User: My target is an archaeal MoaD/ThiS family protein, or possibly one domain of it. Where does my minibinder sit on it?

Target: MQARIVLKMPSGETRELIVKEYGKTIEDILVENNIAPDSVVILKDGKPIPVTEKINDGDSIIAIVAFSGG

Starting binder: DPDPDARLVFKPDPDDPTRARVTLIRPDGSTVEGEGVRQPDGTQSAAFYDDDDRTLTVFVARPNRPPLEVTLPDEVLEALQ

A model of the two together, with the target as the first chain:
């Protein structure tokens, strides 16, 4: 299995996470990478999806890390 | 003027309660329609596309906290894909 999560960080940085393990949710990957799931909007095909959704083979997912300015 | 008090109205899909149509109500009374999702922990997120400005605005609304908001040009989203 291989899927891709592209993170848009508040800094403007773009990070790419490659998912190879079956059975992971988006939330699992975010936590493993020290990203708070309650601060992210997940988009697939331009539409928001919940972080509790399982990641499927071939998925390309965009994660926008939302951040109120500080 | 920036709109930290903009209201999000979440209208759940009767067939899938994790999904919703979301209306953003600005202080001037204008509205924008978008799509949203609701997490089991009560966190809500929404995405709004603005064709005129060619932007995507996303919100993350956590219980008892101000919503988090990010606006991006939609062409940047295409480059991220």
């Amino acid at each position: 299995m291989q899927a891709r999560i592209v993170l848009k960080m508040p800094s403007g940085e773009t990070r790419e996470l490659i998912v190879k393990e079956y059975g992971k949710t988006i939330e699992d990957i975010l936590v493993e990478n020290n990203i708070a799931p309650d601060s992210v909007v997940i988009l697939k095909d331009g539409k928001p999806i919940p972080v509790t959704e399982k990641i499927n083979d071939g998925d390309s997912i965009i994660a926008i890390v939302a951040f109120s300015g500080g | 003027d920036p709109d930290p008090d903009a209201r999000l109205v979440f209208k759940p899909d009767p067939d899938d309660p994790t999904r919703a149509r979301v209306t953003l109500i600005r202080p001037d009374g204008s509205t924008v329609e978008g799509e949203g999702v609701r997490q089991p922990d009560g966190t809500q997120s929404a995405a709004f596309y603005d064709d005129d400005d060619r932007t995507l605005t996303v919100f993350v609304a956590r219980p008892n906290r101000p919503p988090l908001e990010v606006t991006l040009p939609d062409e940047v989203l295409e480059a991220l894909q």

Reply: It covers a largely nonpolar patch including target Val41, Ile62 and Ile64, plus the loop holding target Pro48 and Pro50. Binder strands and a helix supply most contacts. All structures and binding outcomes here are computed, not measured.

User: Call the best design so far the parent sequence. What does Glu35Asp do to it?

Reply: Predicted affinity is about the same, so the edit is dropped. The shorter side chain on strand 3 loses target Lys47 but keeps Pro48, suggesting the lysine contact adds little.

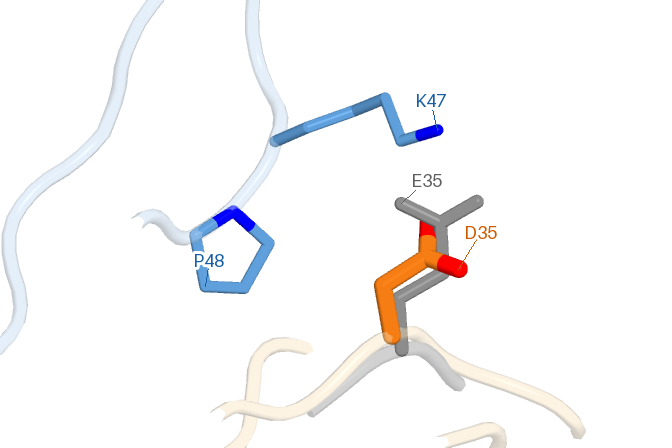
Glu35Asp beside target Lys47 and Pro48, with the old side chain gray, the new orange and target residues blue. Dashes in these pictures mark polar contacts in a single prediction; the text follows the consensus of the predictions, so the two can differ.

User: And Gln39Lys?

Reply: Predicted affinity is far lower. On strand 3, glutamine touches target Pro50 and hydrogen-bonds to the Val51 backbone. Lysine may be unable to replace that bond, though the complex cannot be modelled reliably.

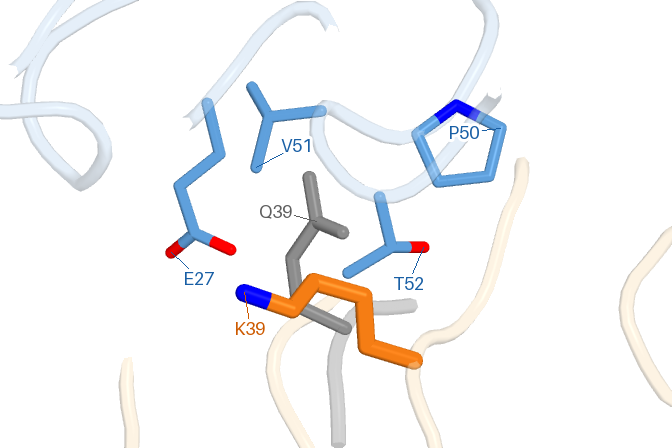
Gln39Lys near target Pro50, Val51 and Thr52.

User: What about Gln39Asn?

Reply: This design is predicted to bind more tightly and becomes the parent sequence. Asparagine keeps glutamine's contacts and also rests against target Val51. The shorter amide apparently fits this loop more snugly.

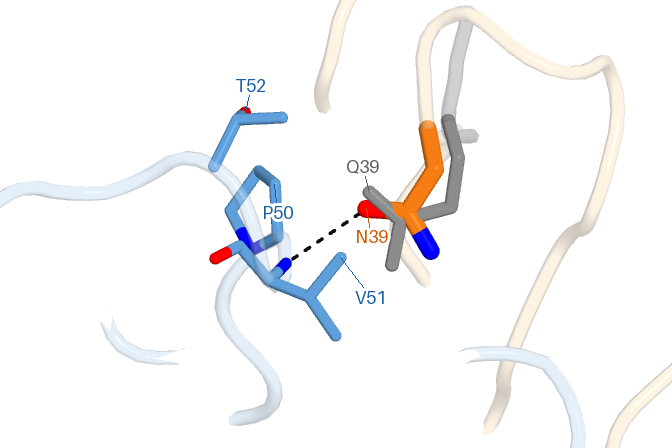
Gln39Asn near target Pro50, Val51 and Thr52.

User: Thr43Arg/Leu56Gln/Leu80His?

Reply: It is predicted to bind far more weakly, with no dependable placement. In the parent sequence, Thr43 meets target Asp38, Leu56 grazes target Leu43 and Ile64, and helix residue Leu80 lies against target Val6, Lys8, Thr14 and Ile62. Polar replacements for the leucines probably suit this greasy surface poorly, but no edit is isolated.

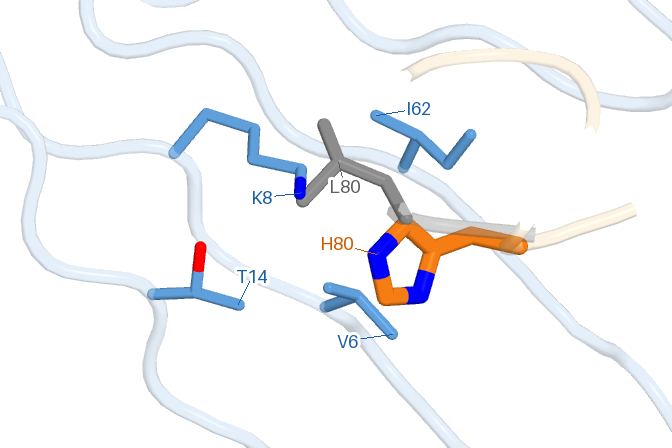
Leu80His among target Val6, Lys8, Thr14 and Ile62.

User: How does Arg38Lys/Val58Leu fare?

Reply: Its predicted affinity is lower. Binder position 38 only skims target Pro50 either way. Leu58, on strand 5, still meets target Val41 and Ile64, but binder Val60 loses target Val40 and binder Val70 loses target Ile64. The extra bulk may lift those neighbors away.

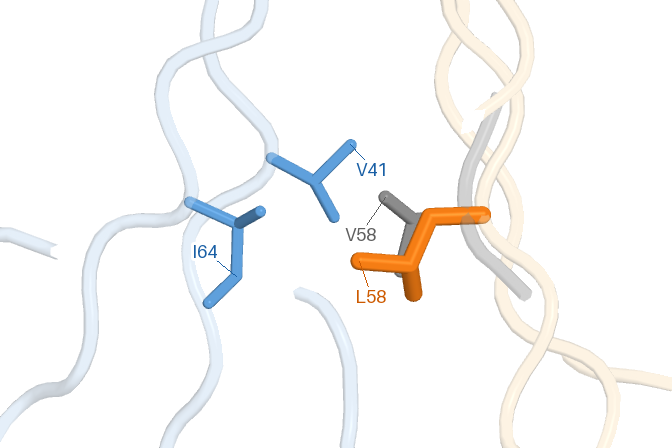
Val58Leu beside target Val41 and Ile64.

User: Tyr49Leu/Leu77Lys?

Reply: Predicted affinity is much lower, and the binder's position is uncertain. Leucine lacks the hydroxyl that lets Tyr49 hydrogen-bond to the backbone of target Gly46, while Lys77 would bring charge near target Leu43 and Ile62. Either could hurt.

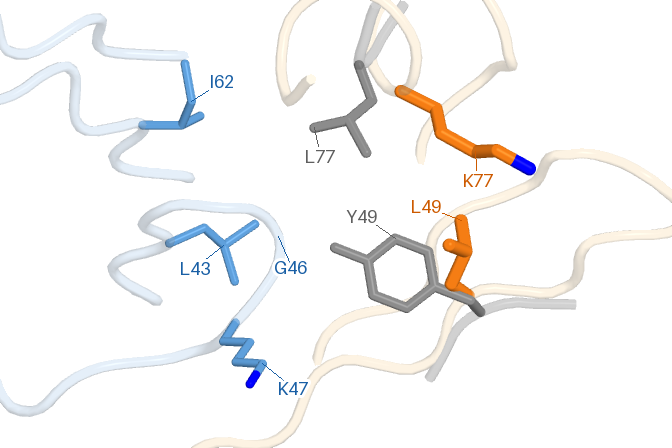
Tyr49Leu/Leu77Lys with target Leu43, Gly46 and Ile62.

User: And Tyr49Arg/Arg62Lys?

Reply: The pair is predicted to bind more weakly. Loop residue Lys62 gains a salt bridge with target Asp38, but binder Asp41 now sits near that like charge. Arg49 also forfeits the hydrogen bond to target Gly46. These costs may outweigh the gain.

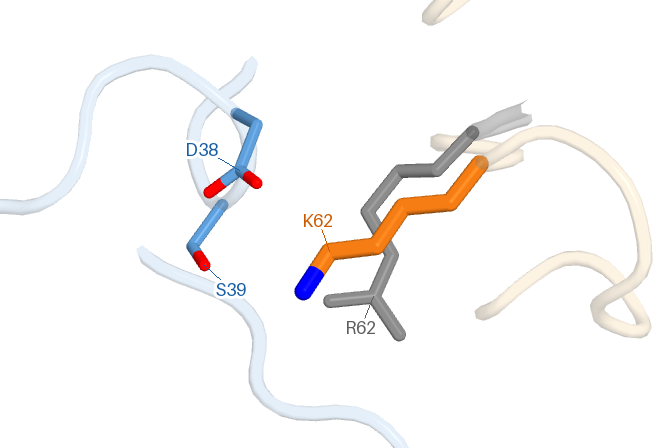
Arg62Lys beside target Asp38 and Ser39.

User: What happens with Val37Met/Ser45Val/Val70Phe?

Reply: Predicted affinity is lower. Met37 keeps target Pro48, Ile49 and Pro50, Val45 adds target Pro48, and Phe70 loses target Ala66. The binder shifts, separating its Tyr49 from target Gly46, perhaps because the sheet has little room for added bulk.

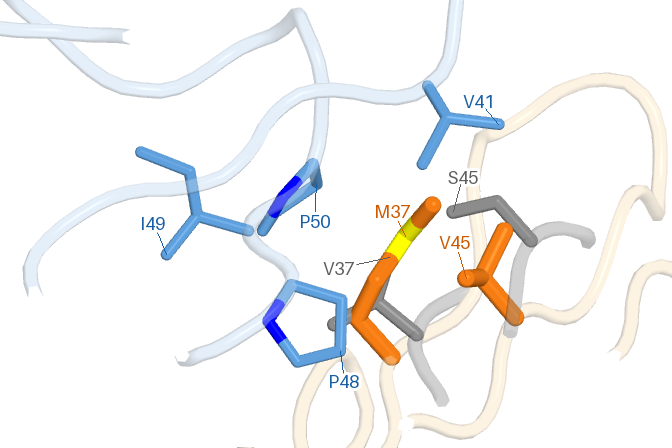
Val37Met/Ser45Val with target Val41, Pro48, Ile49 and Pro50.

User: Ala46Phe?

Reply: This one is predicted to bind more weakly. Either residue on strand 4 merely brushes target Val41, so the contacts do not explain the loss.

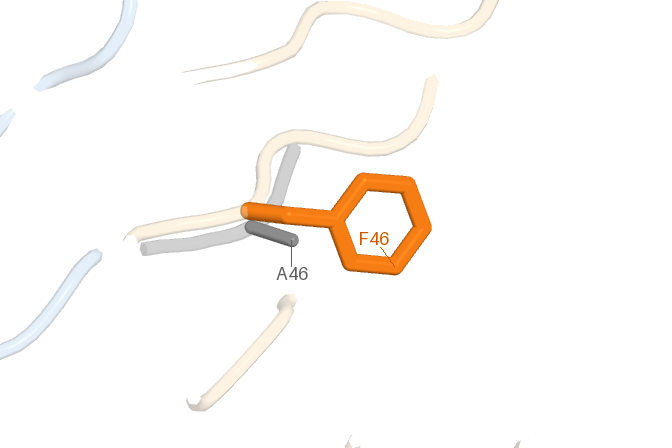
Ala46Phe, with no target residue close enough to draw.

User: How about Glu35Asp, now with Asn39 present?

Reply: Predicted affinity is again essentially unchanged, and the parent sequence keeps Glu35. As before, aspartate reaches target Pro48 but not Lys47.

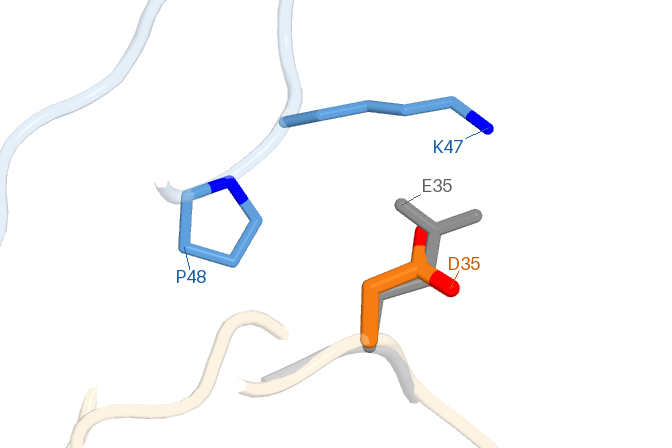
Glu35Asp beside target Lys47 and Pro48.

User: Val58Phe/Val60Ala/Leu72Met?

Reply: The design is predicted to bind much more weakly, and no trustworthy complex emerges. In the parent sequence, Val58 meets target Val41 and Ile64, Val60 meets target Ser39 and Val40, and Leu72 meets target Ile64. Enlarging one valine while shrinking the other plausibly spoils a close fit.

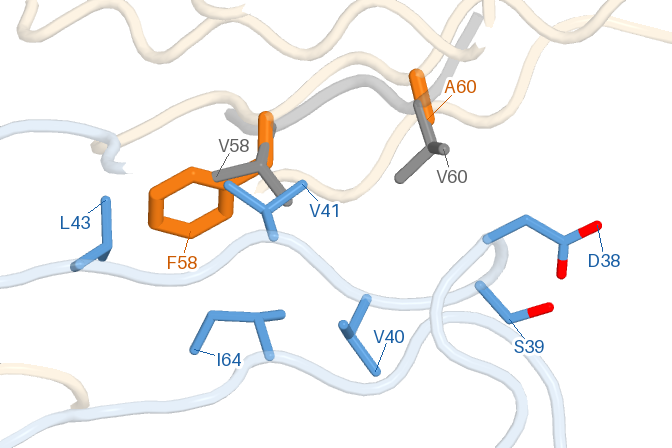
Val58Phe/Val60Ala near target Ser39, Val40, Val41 and Ile64.

User: What of Leu56Tyr/Arg65Lys/Leu72Gly?

Reply: Here predicted affinity is far lower. Tyr56 leans on target Ile64, and Lys65 preserves a salt bridge with target Asp38, but Gly72 loses target Ile64. Glycine removes a nonpolar side chain and may loosen strand 6, although the other edits could contribute.

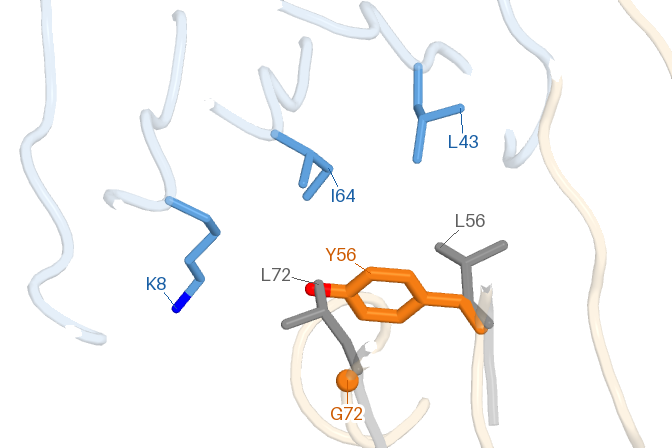
Leu56Tyr/Leu72Gly with target Lys8, Leu43 and Ile64.

User: Arg19Leu/Glu35Gln/Leu68Phe?

Reply: It is predicted to bind far more weakly. Binder position 19 has no consistent partner either way, and Gln35 keeps glutamate's contacts. Phe68 loses target Ser39, while its strand 6 neighbor Val70 loses target Ile64 and Ala66. The ring may prop that strand away.

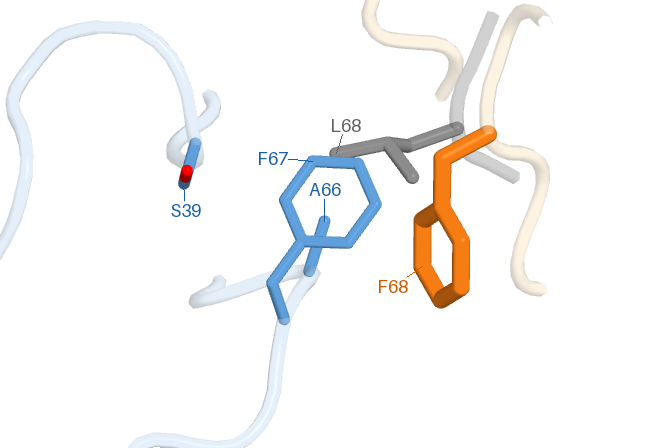
Leu68Phe beside target Ser39, Ala66 and Phe67.

User: And Leu68Ile/Leu80Met?

Reply: Predicted affinity is higher, so both edits join Asn39 in the parent sequence. Ile68 keeps target Ala66 and Phe67 but loses Ser39; Met80 keeps target Val6, Lys8 and Ile62 but loses Thr14. Binder Val60 gains target Ala66, and binder Arg62 gains target Phe67. Reshaping nonpolar side chains at similar size may let neighbors settle closer, though neither edit can be credited alone.

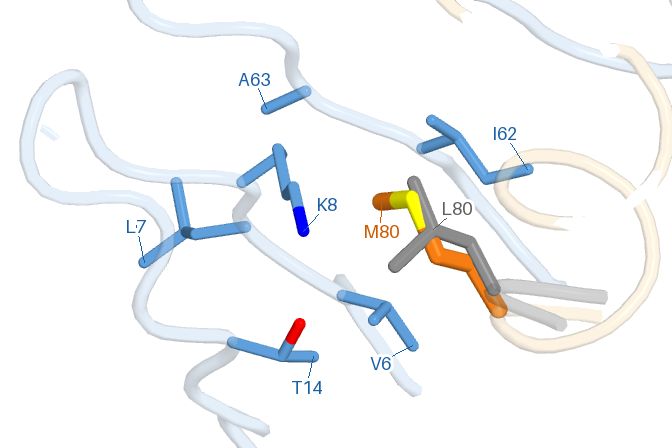
Leu80Met among target Val6, Lys8, Thr14 and Ile62.

User: What does Val58Asn do?

Reply: Predicted affinity is far lower, with no reliable binding arrangement. Valine sits against target Val41 and Ile64. Asparagine is similar in size, so the likely cost is burying an amide against side chains that cannot hydrogen-bond to it.

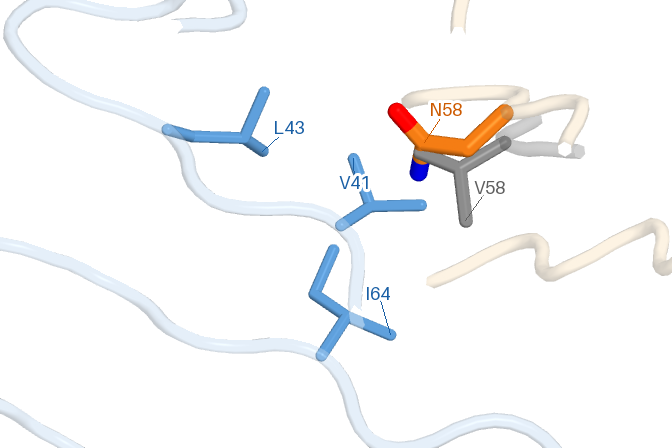
Val58Asn near target Val41, Leu43 and Ile64.

User: Thr18Gly/Gly36Phe?

Reply: This pair is predicted to bind much more weakly, and its placement is unresolved. Binder Thr18 and Gly36 only graze target Pro50 and Pro48, respectively, so lost contacts explain little. A ring replacing glycine on strand 3 might crowd the fold or the interface.

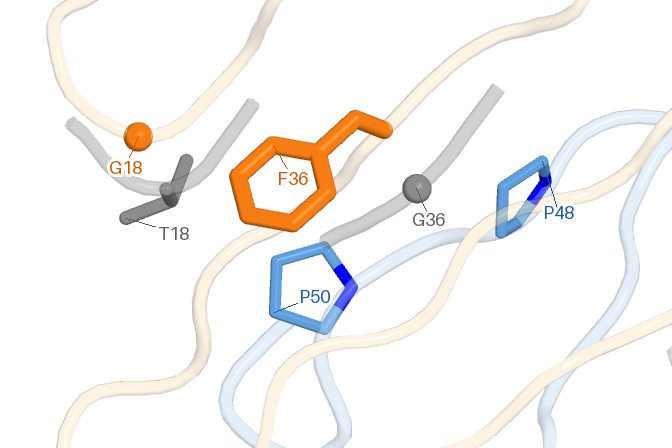
Thr18Gly/Gly36Phe near target Pro48 and Pro50.

User: How about Arg19Tyr/Glu35Asp/Val76Glu?

Reply: The design is predicted to bind more tightly, and all three edits are kept. In the parent sequence, Arg19 on strand 2 forms a salt bridge with target Glu53 and a hydrogen bond to the target's Pro48 backbone. Tyrosine trades these for contact with target Pro50, a natural partner for an aromatic ring. On the helix, Glu76 turns a glancing contact with target Lys8 into a salt bridge. Asp35 again loses target Lys47. Since it is neutral alone in earlier designs, the other two edits probably supply the gain, in unknown shares.

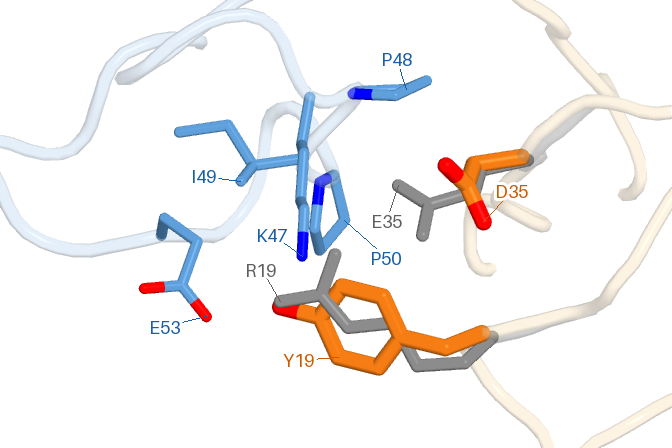
Arg19Tyr/Glu35Asp with target Lys47, Pro48, Pro50 and Glu53.

User: Which design is best overall?

Reply: The one carrying Arg19Tyr/Glu35Asp/Gln39Asn/Leu68Ile/Val76Glu/Leu80Met. Its predicted affinity is far higher than the starting binder's, and its interface is modelled with confidence.

Final binder: DPDPDARLVFKPDPDDPTYARVTLIRPDGSTVEGDGVRNPDGTQSAAFYDDDDRTLTVFVARPNRPPIEVTLPDEELEAMQ

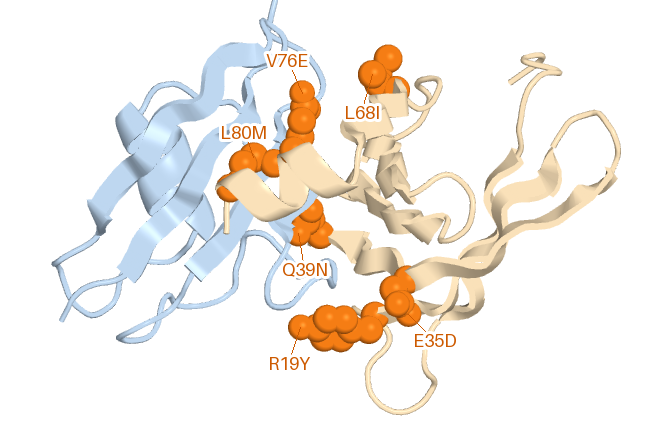
The final complex, with the target pale blue, the binder pale orange and side chains that differ from the start as orange spheres.

User: So what does this target want from a binder?

Reply: The predictions favor a close-fitting aliphatic center: binder Val58 against target Val41 and Ile64, flanked by binder Val60, Ile68, Val70 and Leu72, with the helix's Leu77 and Met80 covering target Ile62.

Around it, they favor a short amide at binder position 39 and tyrosine at 49, hydrogen-bonding to the backbones of target Val51 and Gly46. Binder Val37 lies along the target's proline-bearing loop. An aromatic at binder 19 beside target Pro50 and an acid at binder 76 facing target Lys8 are favored in combination, while either acid serves at binder 35.

The clearest things to avoid in the binder are lysine at 39, asparagine at 58 and, less severely, phenylalanine at 46. Designs with several edits also caution, less certainly, against adding bulk to the contacting sheet, removing the side chain at 72, or putting polar residues at 56, 77 and 80.